**Scientist:** The target is an ABM domain-containing protein from Sphaeroforma arctica JP610.

Target sequence: MSSKQLITILPYYKVKNNGADDMRKVMNDGVEIVHANEPGCLFFSFIVNGNEVFVREGYASADAVKKHMVNCGALAVKFLESADLVKCEMHGPKKELDQLGETLQVFNPAYWYEEGLVHLQ

Starting binder: NFFFFFDDDDSEDGKEKREKARELMMKLLEVQIKLLKDKENGADPDKLMERRNELAELRKELKEVIQ

Structure prediction before any mutation:
Amino acid sequence: MSSKQLITILPYYKVKNNGADDMRKVMNDGVEIVHANEPGCLFFSFIVNGNEVFVREGYASADAVKKHMVNCGALAVKFLESADLVKCEMHGPKKELDQLGETLQVFNPAYWYEEGLVHLQ
Amino acid sequence: NFFFFFDDDDSEDGKEKREKARELMMKLLEVQIKLLKDKENGADPDKLMERRNELAELRKELKEVIQ
């Protein structure tokens, strides 16, 4: 009766000179909050290539995404002190993403809808 | 994909433009968080509309900066 699903959100940033350590500290603070409060966050990691970075984040539901924005939105403000937002992508089932039109509106995300069968463990 | 506001212009005008855009993004995000918290707390429709109007004005300002 239950089925697994996954929503992924990938905000991409370009880091200001000497900003990477500050962003890593903010990211570590975010991981602690997520670990303590967000069982619906399935993964949350800071991915780096030089001064280009993105957060690789996965959620079990649209509600989990909403809780994350409330819990960690202030850390996203701190992110912007050290980096410029380049783009943001959201991926997942249309039914879940349709619930998020307002939630991440500030990031102006591109929506990528899952089609067909998926394999999730 | 829509690239949000990134500009390679290293002139002082380009740096000033990027800083202004970043400040507006920080304000937008702060108001967005308030809207989400107000919704979670069951705020009345007038309060939510006030937040949405504030967001709309900030988005318009940001668009003018990044053009």

**Colleague:** Every structure and outcome here is a computed prediction, with no binding measurement behind it.

**Scientist:** What does F3Y do to the starting binder?

**Colleague:** It scores level with the start, which remains the incumbent. This loop phenylalanine rests on target V86. Tyrosine lies against target L85 and N108 instead, while binder F4 loses N108, so the contacts are mostly reshuffled.

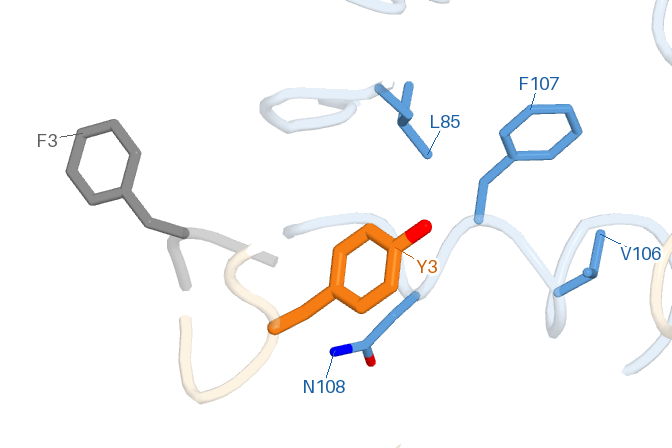
F3Y near target L85 and N108, with the old side chain gray, the new one orange and target residues blue. In every panel, a dashed line is a polar contact in that particular model; the discussion ignores those that don't recur across predictions.

**Scientist:** And M26K, in the first helix?

**Colleague:** The modelled interaction gets stronger, making this mutant the incumbent. Like methionine, lysine lies against target V77, L80 and E81, but it adds a salt bridge to E81. Its long hydrocarbon stem probably preserves the packing while its charged tip suits the acidic neighbour.

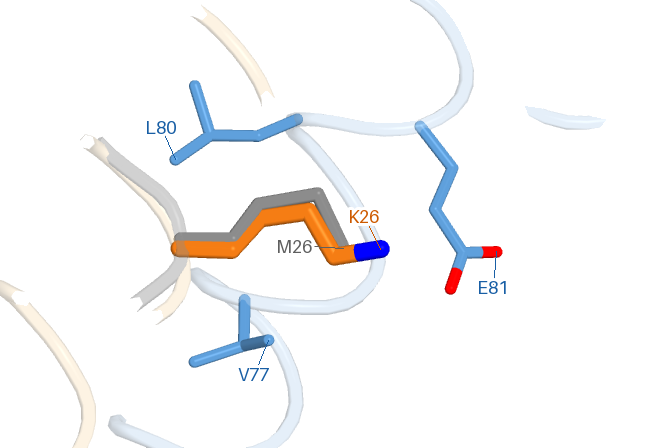
M26K beside target V77, L80 and E81.

**Scientist:** How does M25Q+L28M+R59K compare?

**Colleague:** It scores about the same, so the incumbent stays. Glutamine 25 only grazes the hydrophobic target patch around L80 where methionine sat. Position 28 still meets target V106, and lysine 59 drops arginine's hydrogen bond to the target Q105 backbone. Together these losses appear tolerable.

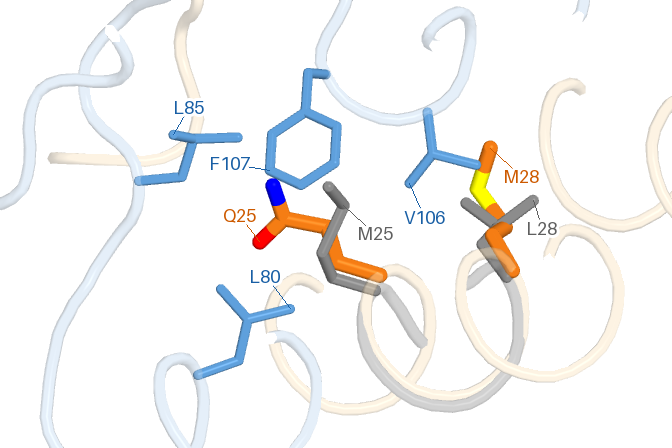
M25Q and L28M with target L80, L85, V106 and F107.

**Scientist:** What happens with Q32P?

**Colleague:** That mutant scores far below the incumbent and is dropped. Glutamine hydrogen-bonds to target Q105 and the E102 backbone, whereas proline just rests on target T103. Proline also lacks the backbone NH that a helix needs, so distortion of the first helix may compound the lost bonds.

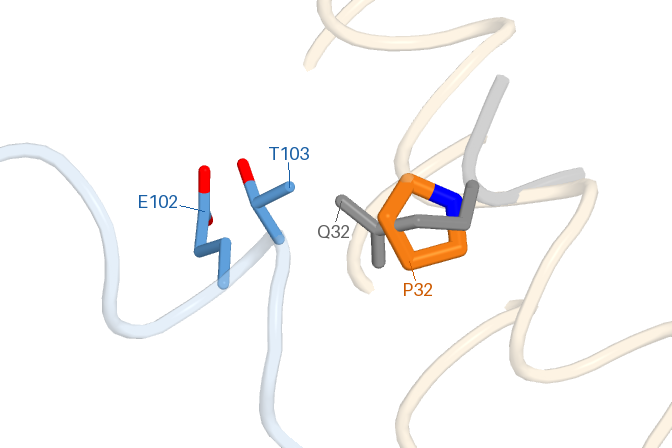
Q32P next to target E102 and T103.

**Scientist:** What about L29I?

**Colleague:** The modelled interaction is essentially unchanged, and leucine stays. Both isomers nestle against target A76, V77 and F107, which suggests that this hydrophobic patch accepts either branching pattern.

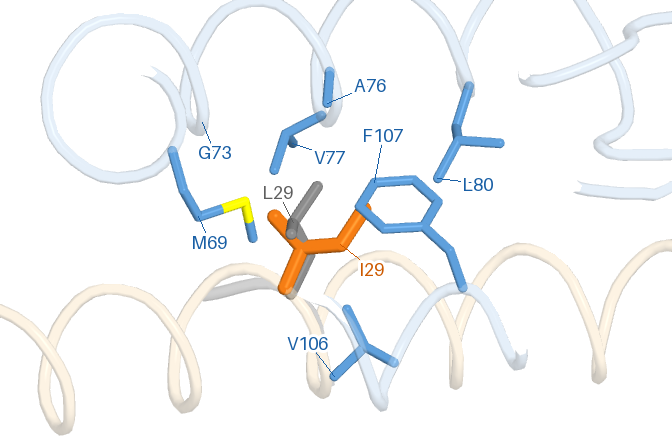
L29I among target A76, V77 and F107.

**Scientist:** And N1Q+F3N+L28F?

**Colleague:** It ties with the incumbent and is not kept. Position 1 hardly reaches the target either way, and asparagine 3 only brushes target N108, where phenylalanine made firmer contact. The ring at 28 covers target Q105 as well as V106, so small gains and losses may cancel.

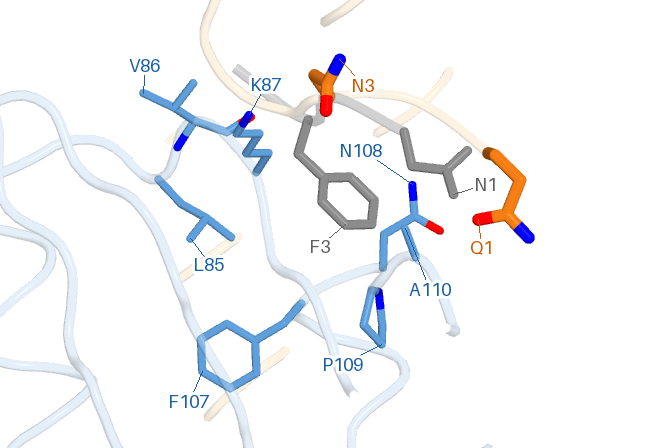
N1Q and F3N near target V86, K87, N108 and P109.

**Scientist:** Where does F2Y+L28M+R59K land?

**Colleague:** It scores above the incumbent, and all three replacements carry forward. Tyrosine 2 reaches target A110, where phenylalanine had no lasting contact. Methionine 28 stays on target V106, lysine 59 loses the backbone bond to target Q105, and binder R18 gains a salt bridge with target D84. Since L28M+R59K made no difference alongside M25Q, F2Y is a plausible contributor, though it is not isolated.

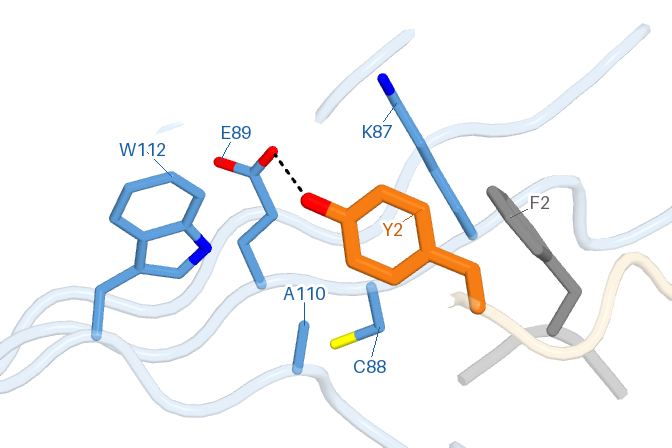
F2Y near target K87, A110 and W112.

**Scientist:** What comes of F6W+K26L+L36I?

**Colleague:** The modelled interaction gets weaker, so none is kept. Leucine 26 cannot form lysine's salt bridge with target E81. Tryptophan 6 loses target V86, and isoleucine 36 trades target K66 for T103. Binder R18 also loses its bridge to target D84. Any of these could contribute.

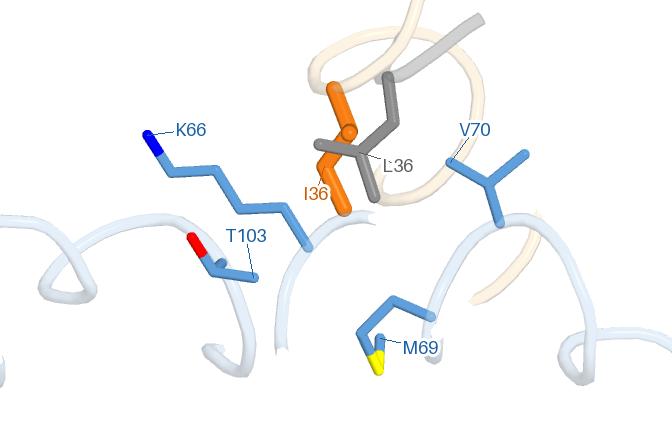
L36I with target K66, M69, V70 and T103.

**Scientist:** How about L29M+Q32N+L35Q?

**Colleague:** This mutant scores below the incumbent and is set aside. Methionine 29 keeps leucine's partners, but the shorter asparagine 32 gives up target T103 and the Q105 hydrogen bond, bonding to the target E102 backbone instead. Glutamine 35 merely skims E102, where leucine leaned on it. Looser packing along this stretch may be the cost.

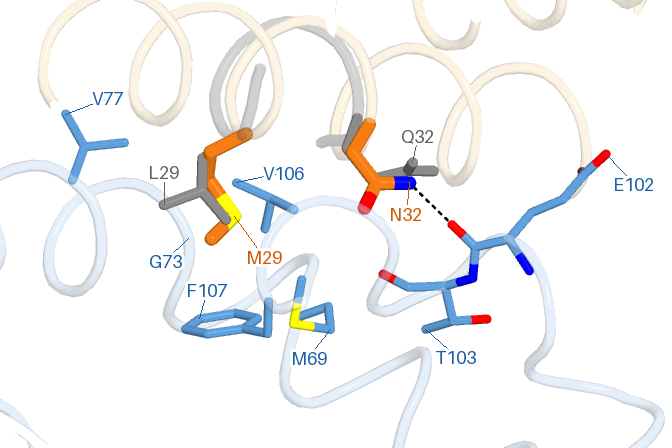
L29M and Q32N near target V77, E102, T103 and V106.

**Scientist:** And F6L+K26E+E40R?

**Colleague:** It also scores below, leaving the incumbent in place. Both charge reversals remove salt bridges: glutamate 26 now faces the like charge of target E81, and arginine 40 cannot pair with target K67. Mismatched charge is a reasonable explanation, although leucine 6 also loses target K14 and V86.

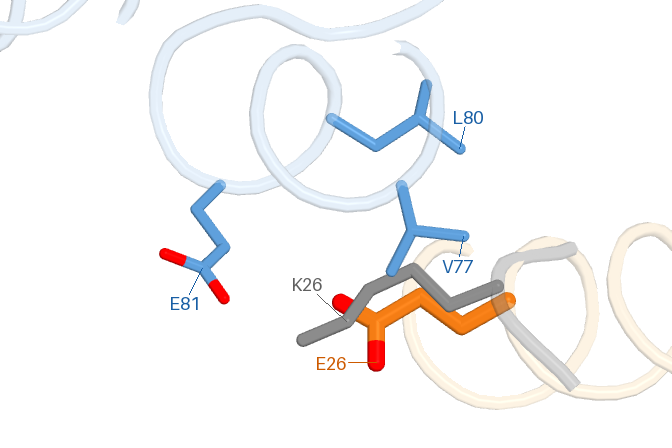
K26E beside target V77, L80 and E81.

**Scientist:** What does L35I+L36I do?

**Colleague:** It weakens the modelled interaction, so both leucines stay. Isoleucine 35 scarcely reaches target E102, and isoleucine 36 keeps target M69 and V70 but loses K66. Binder Q32 loses its hydrogen bond to target Q105 too. Branching nearer the backbone may fit poorly at one or both positions.

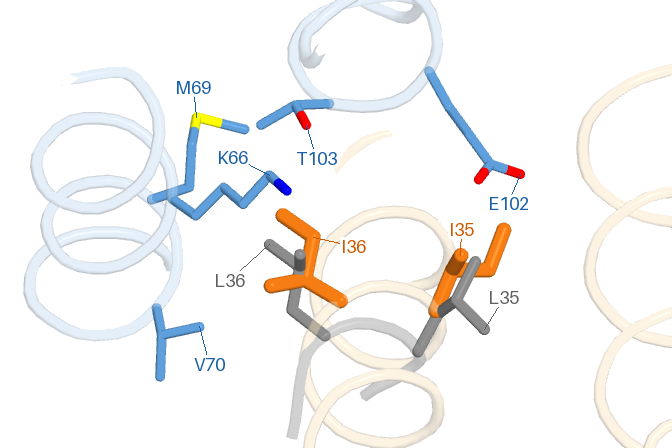
L35I and L36I with target K66, M69, V70 and E102.

**Scientist:** How does M25L+Q32Y+L36E fare?

**Colleague:** The incumbent scores above it and stays. Leucine 25 keeps methionine's partners, and tyrosine 32 reaches target M69 while hydrogen-bonding to T103 instead of Q105. Glutamate 36 loses target K66 and M69 and brings a negative charge near target E102. That looks unfavorable, but its effect cannot be separated from the others.

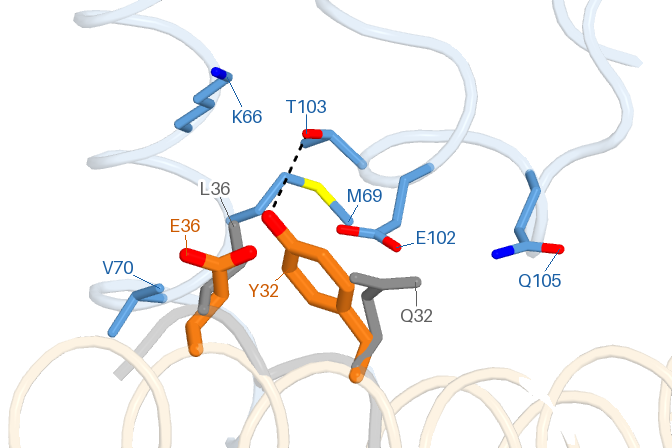
Q32Y and L36E near target M69, V70, E102 and T103.

**Scientist:** What does F3Y do on this incumbent?

**Colleague:** The two score about equally, and phenylalanine stays. The ring moves from target N108 to V86, exchanging one contact for another.

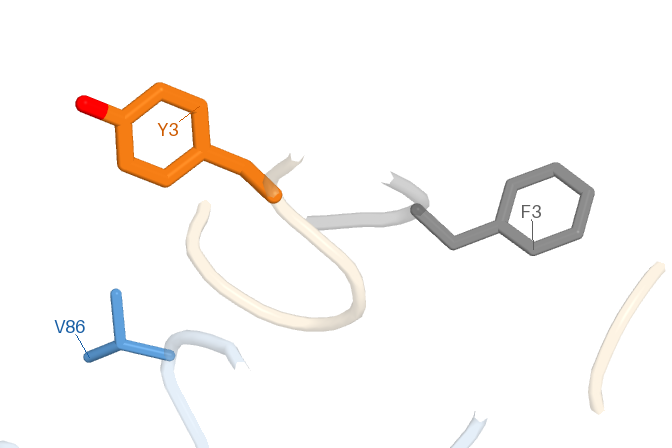
F3Y beside target V86.

**Scientist:** And Y2I+L29I+Q32I?

**Colleague:** The modelled interaction gets stronger, and this becomes the incumbent. Isoleucine 32 gives up the hydrogen bond to target Q105 but sits against both T103 and V106. Isoleucine 29 keeps target V77 and V106 and trades A76 and F107 for G73, while isoleucine 2 leaves target A110. Nonpolar packing around V106 may outweigh the lost bond, though no single replacement can take the credit.

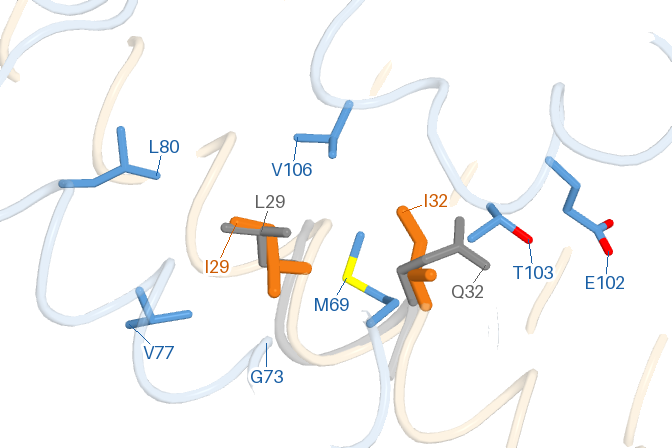
L29I and Q32I among target G73, V77, T103 and V106.

**Scientist:** With those in place, what about F3Y?

**Colleague:** Again there is no real change in the modelled interaction, and it is not adopted. This time the ring shifts from target V86 to K87. Its changing partners suggest that this part of the loop has no single preferred seat.

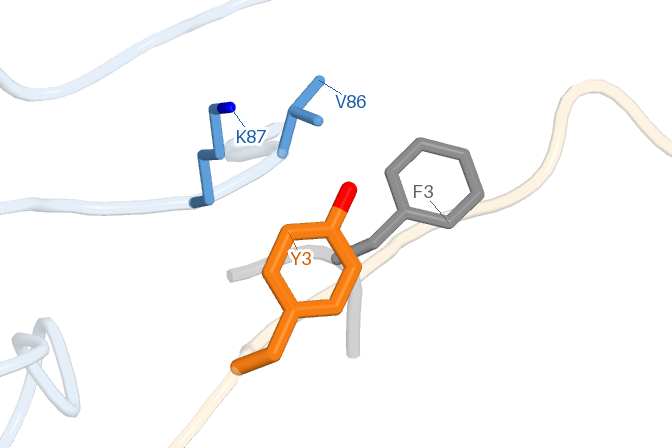
F3Y next to target V86 and K87.

**Scientist:** And F3Y+R18S+L55Y?

**Colleague:** That combination scores below the incumbent and is discarded. Both tyrosines hydrogen-bond to the target V106 backbone, but serine 18 loses the salt bridge to target D84, and binder I32 comes off V106. Since F3Y alone is neutral, the lost bridge or crowding by tyrosine 55, in the second helix, seems a likelier cause.

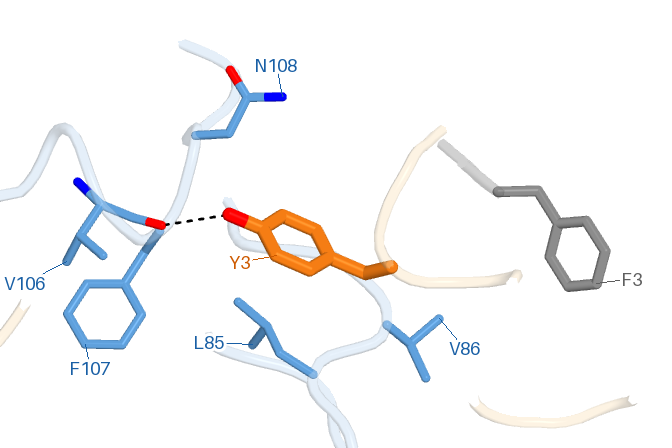
F3Y near target L85, V86 and V106.

**Scientist:** What happens with F4N+F6N+K37E?

**Colleague:** It scores on a par with the incumbent, which stays. The asparagines abandon the rings' contacts with target N108, K14 and V86, while position 37 still touches target V70. A new salt bridge between binder D7 and target K14 may compensate.

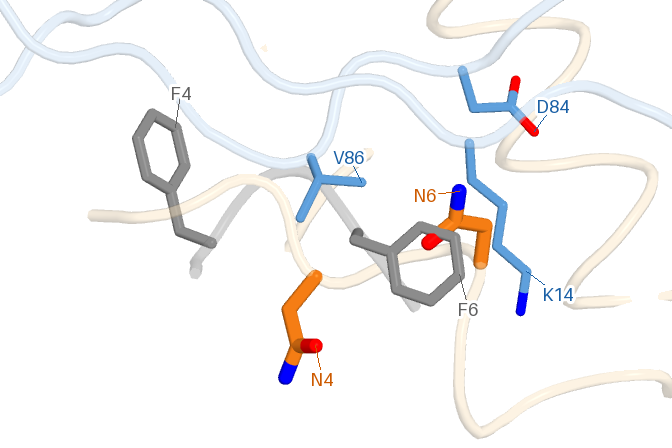
F4N and F6N with target K14, D84 and V86.

**Scientist:** How about P45D, in the second helix?

**Colleague:** The modelled interaction holds steady, and proline is retained. Neither residue makes lasting contact with the target, which probably explains the indifference.

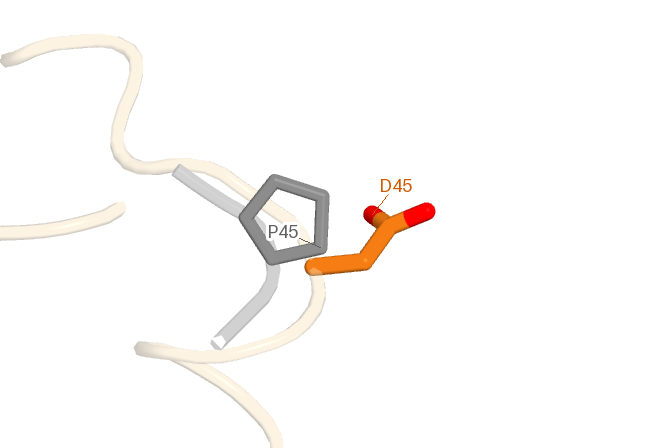
P45D, with no target residue near enough to draw.

**Scientist:** And M25Q+I33V?

**Colleague:** It scores above the incumbent and takes its place. Valine 33 meets target M69 and V70, where isoleucine touched G73. Glutamine 25 keeps target V106 but loses L80 and L85, and binder K26 loses its salt bridge with target E81. Valine may sit better on that hydrophobic surface, but the replacements come together, and the contacts do not fully explain the gain.

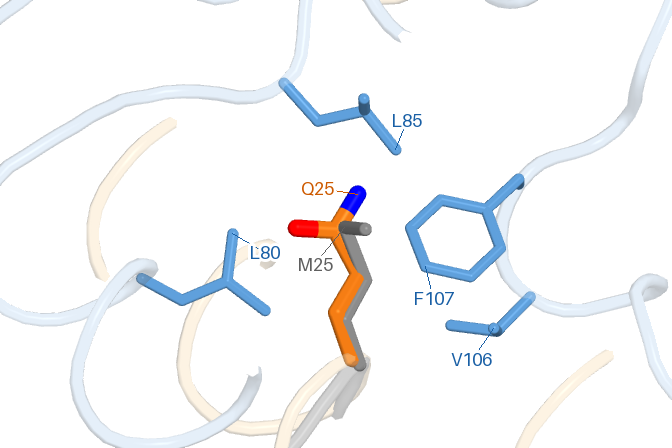
M25Q near target L80, L85, V106 and F107.

**Scientist:** Which design is best overall?

**Colleague:** This last incumbent, which scores far above the start and has a confidently predicted interface. It carries F2I+M25Q+M26K+L28M+L29I+Q32I+I33V+R59K.

Final binder: NIFFFFDDDDSEDGKEKREKARELQKKMIEVIVKLLKDKENGADPDKLMERRNELAELKKELKEVIQ

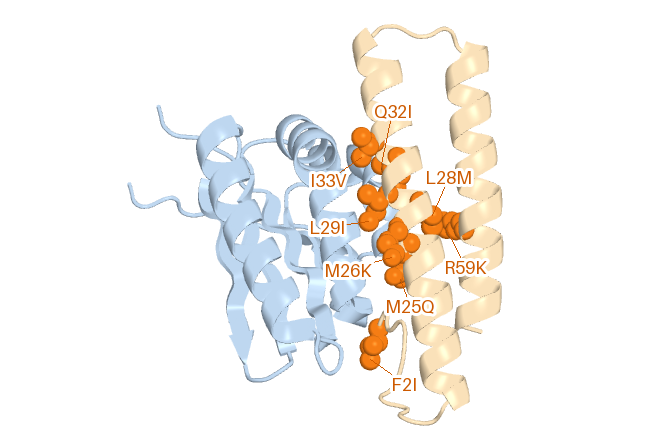
The final complex, with the target pale blue, the binder pale orange and side chains that differ from the start as orange spheres.

**Scientist:** So what does this target want from a binder?

**Colleague:** The predictions favor a helix with an aliphatic face. Binder I29 covers target G73, A76, V77 and V106, binder M28 and I32 also meet V106, and binder V33 and L36 cover target M69 and V70. Leucine is the safest choice at 35 and 36, since every mutant changing either scores lower, although none does so alone.

Around that face, they favor complementary charges: binder R18 and R22 with target D84, binder E40 with target K67, and binder K39 and R52 with target E102. Lysine suits position 26 beside target V77 and L80, though its bridge to E81 does not persist. In the loop, binder F5 pairs backbone to backbone with target V86, while positions 3, 4 and 6 appear more forgiving.

The clearest thing to avoid is proline at 32. More tentatively, the predictions disfavor acidic residues at 26 or 36, near target E81 and E102, and replacements that break the salt bridges at 18 or 40.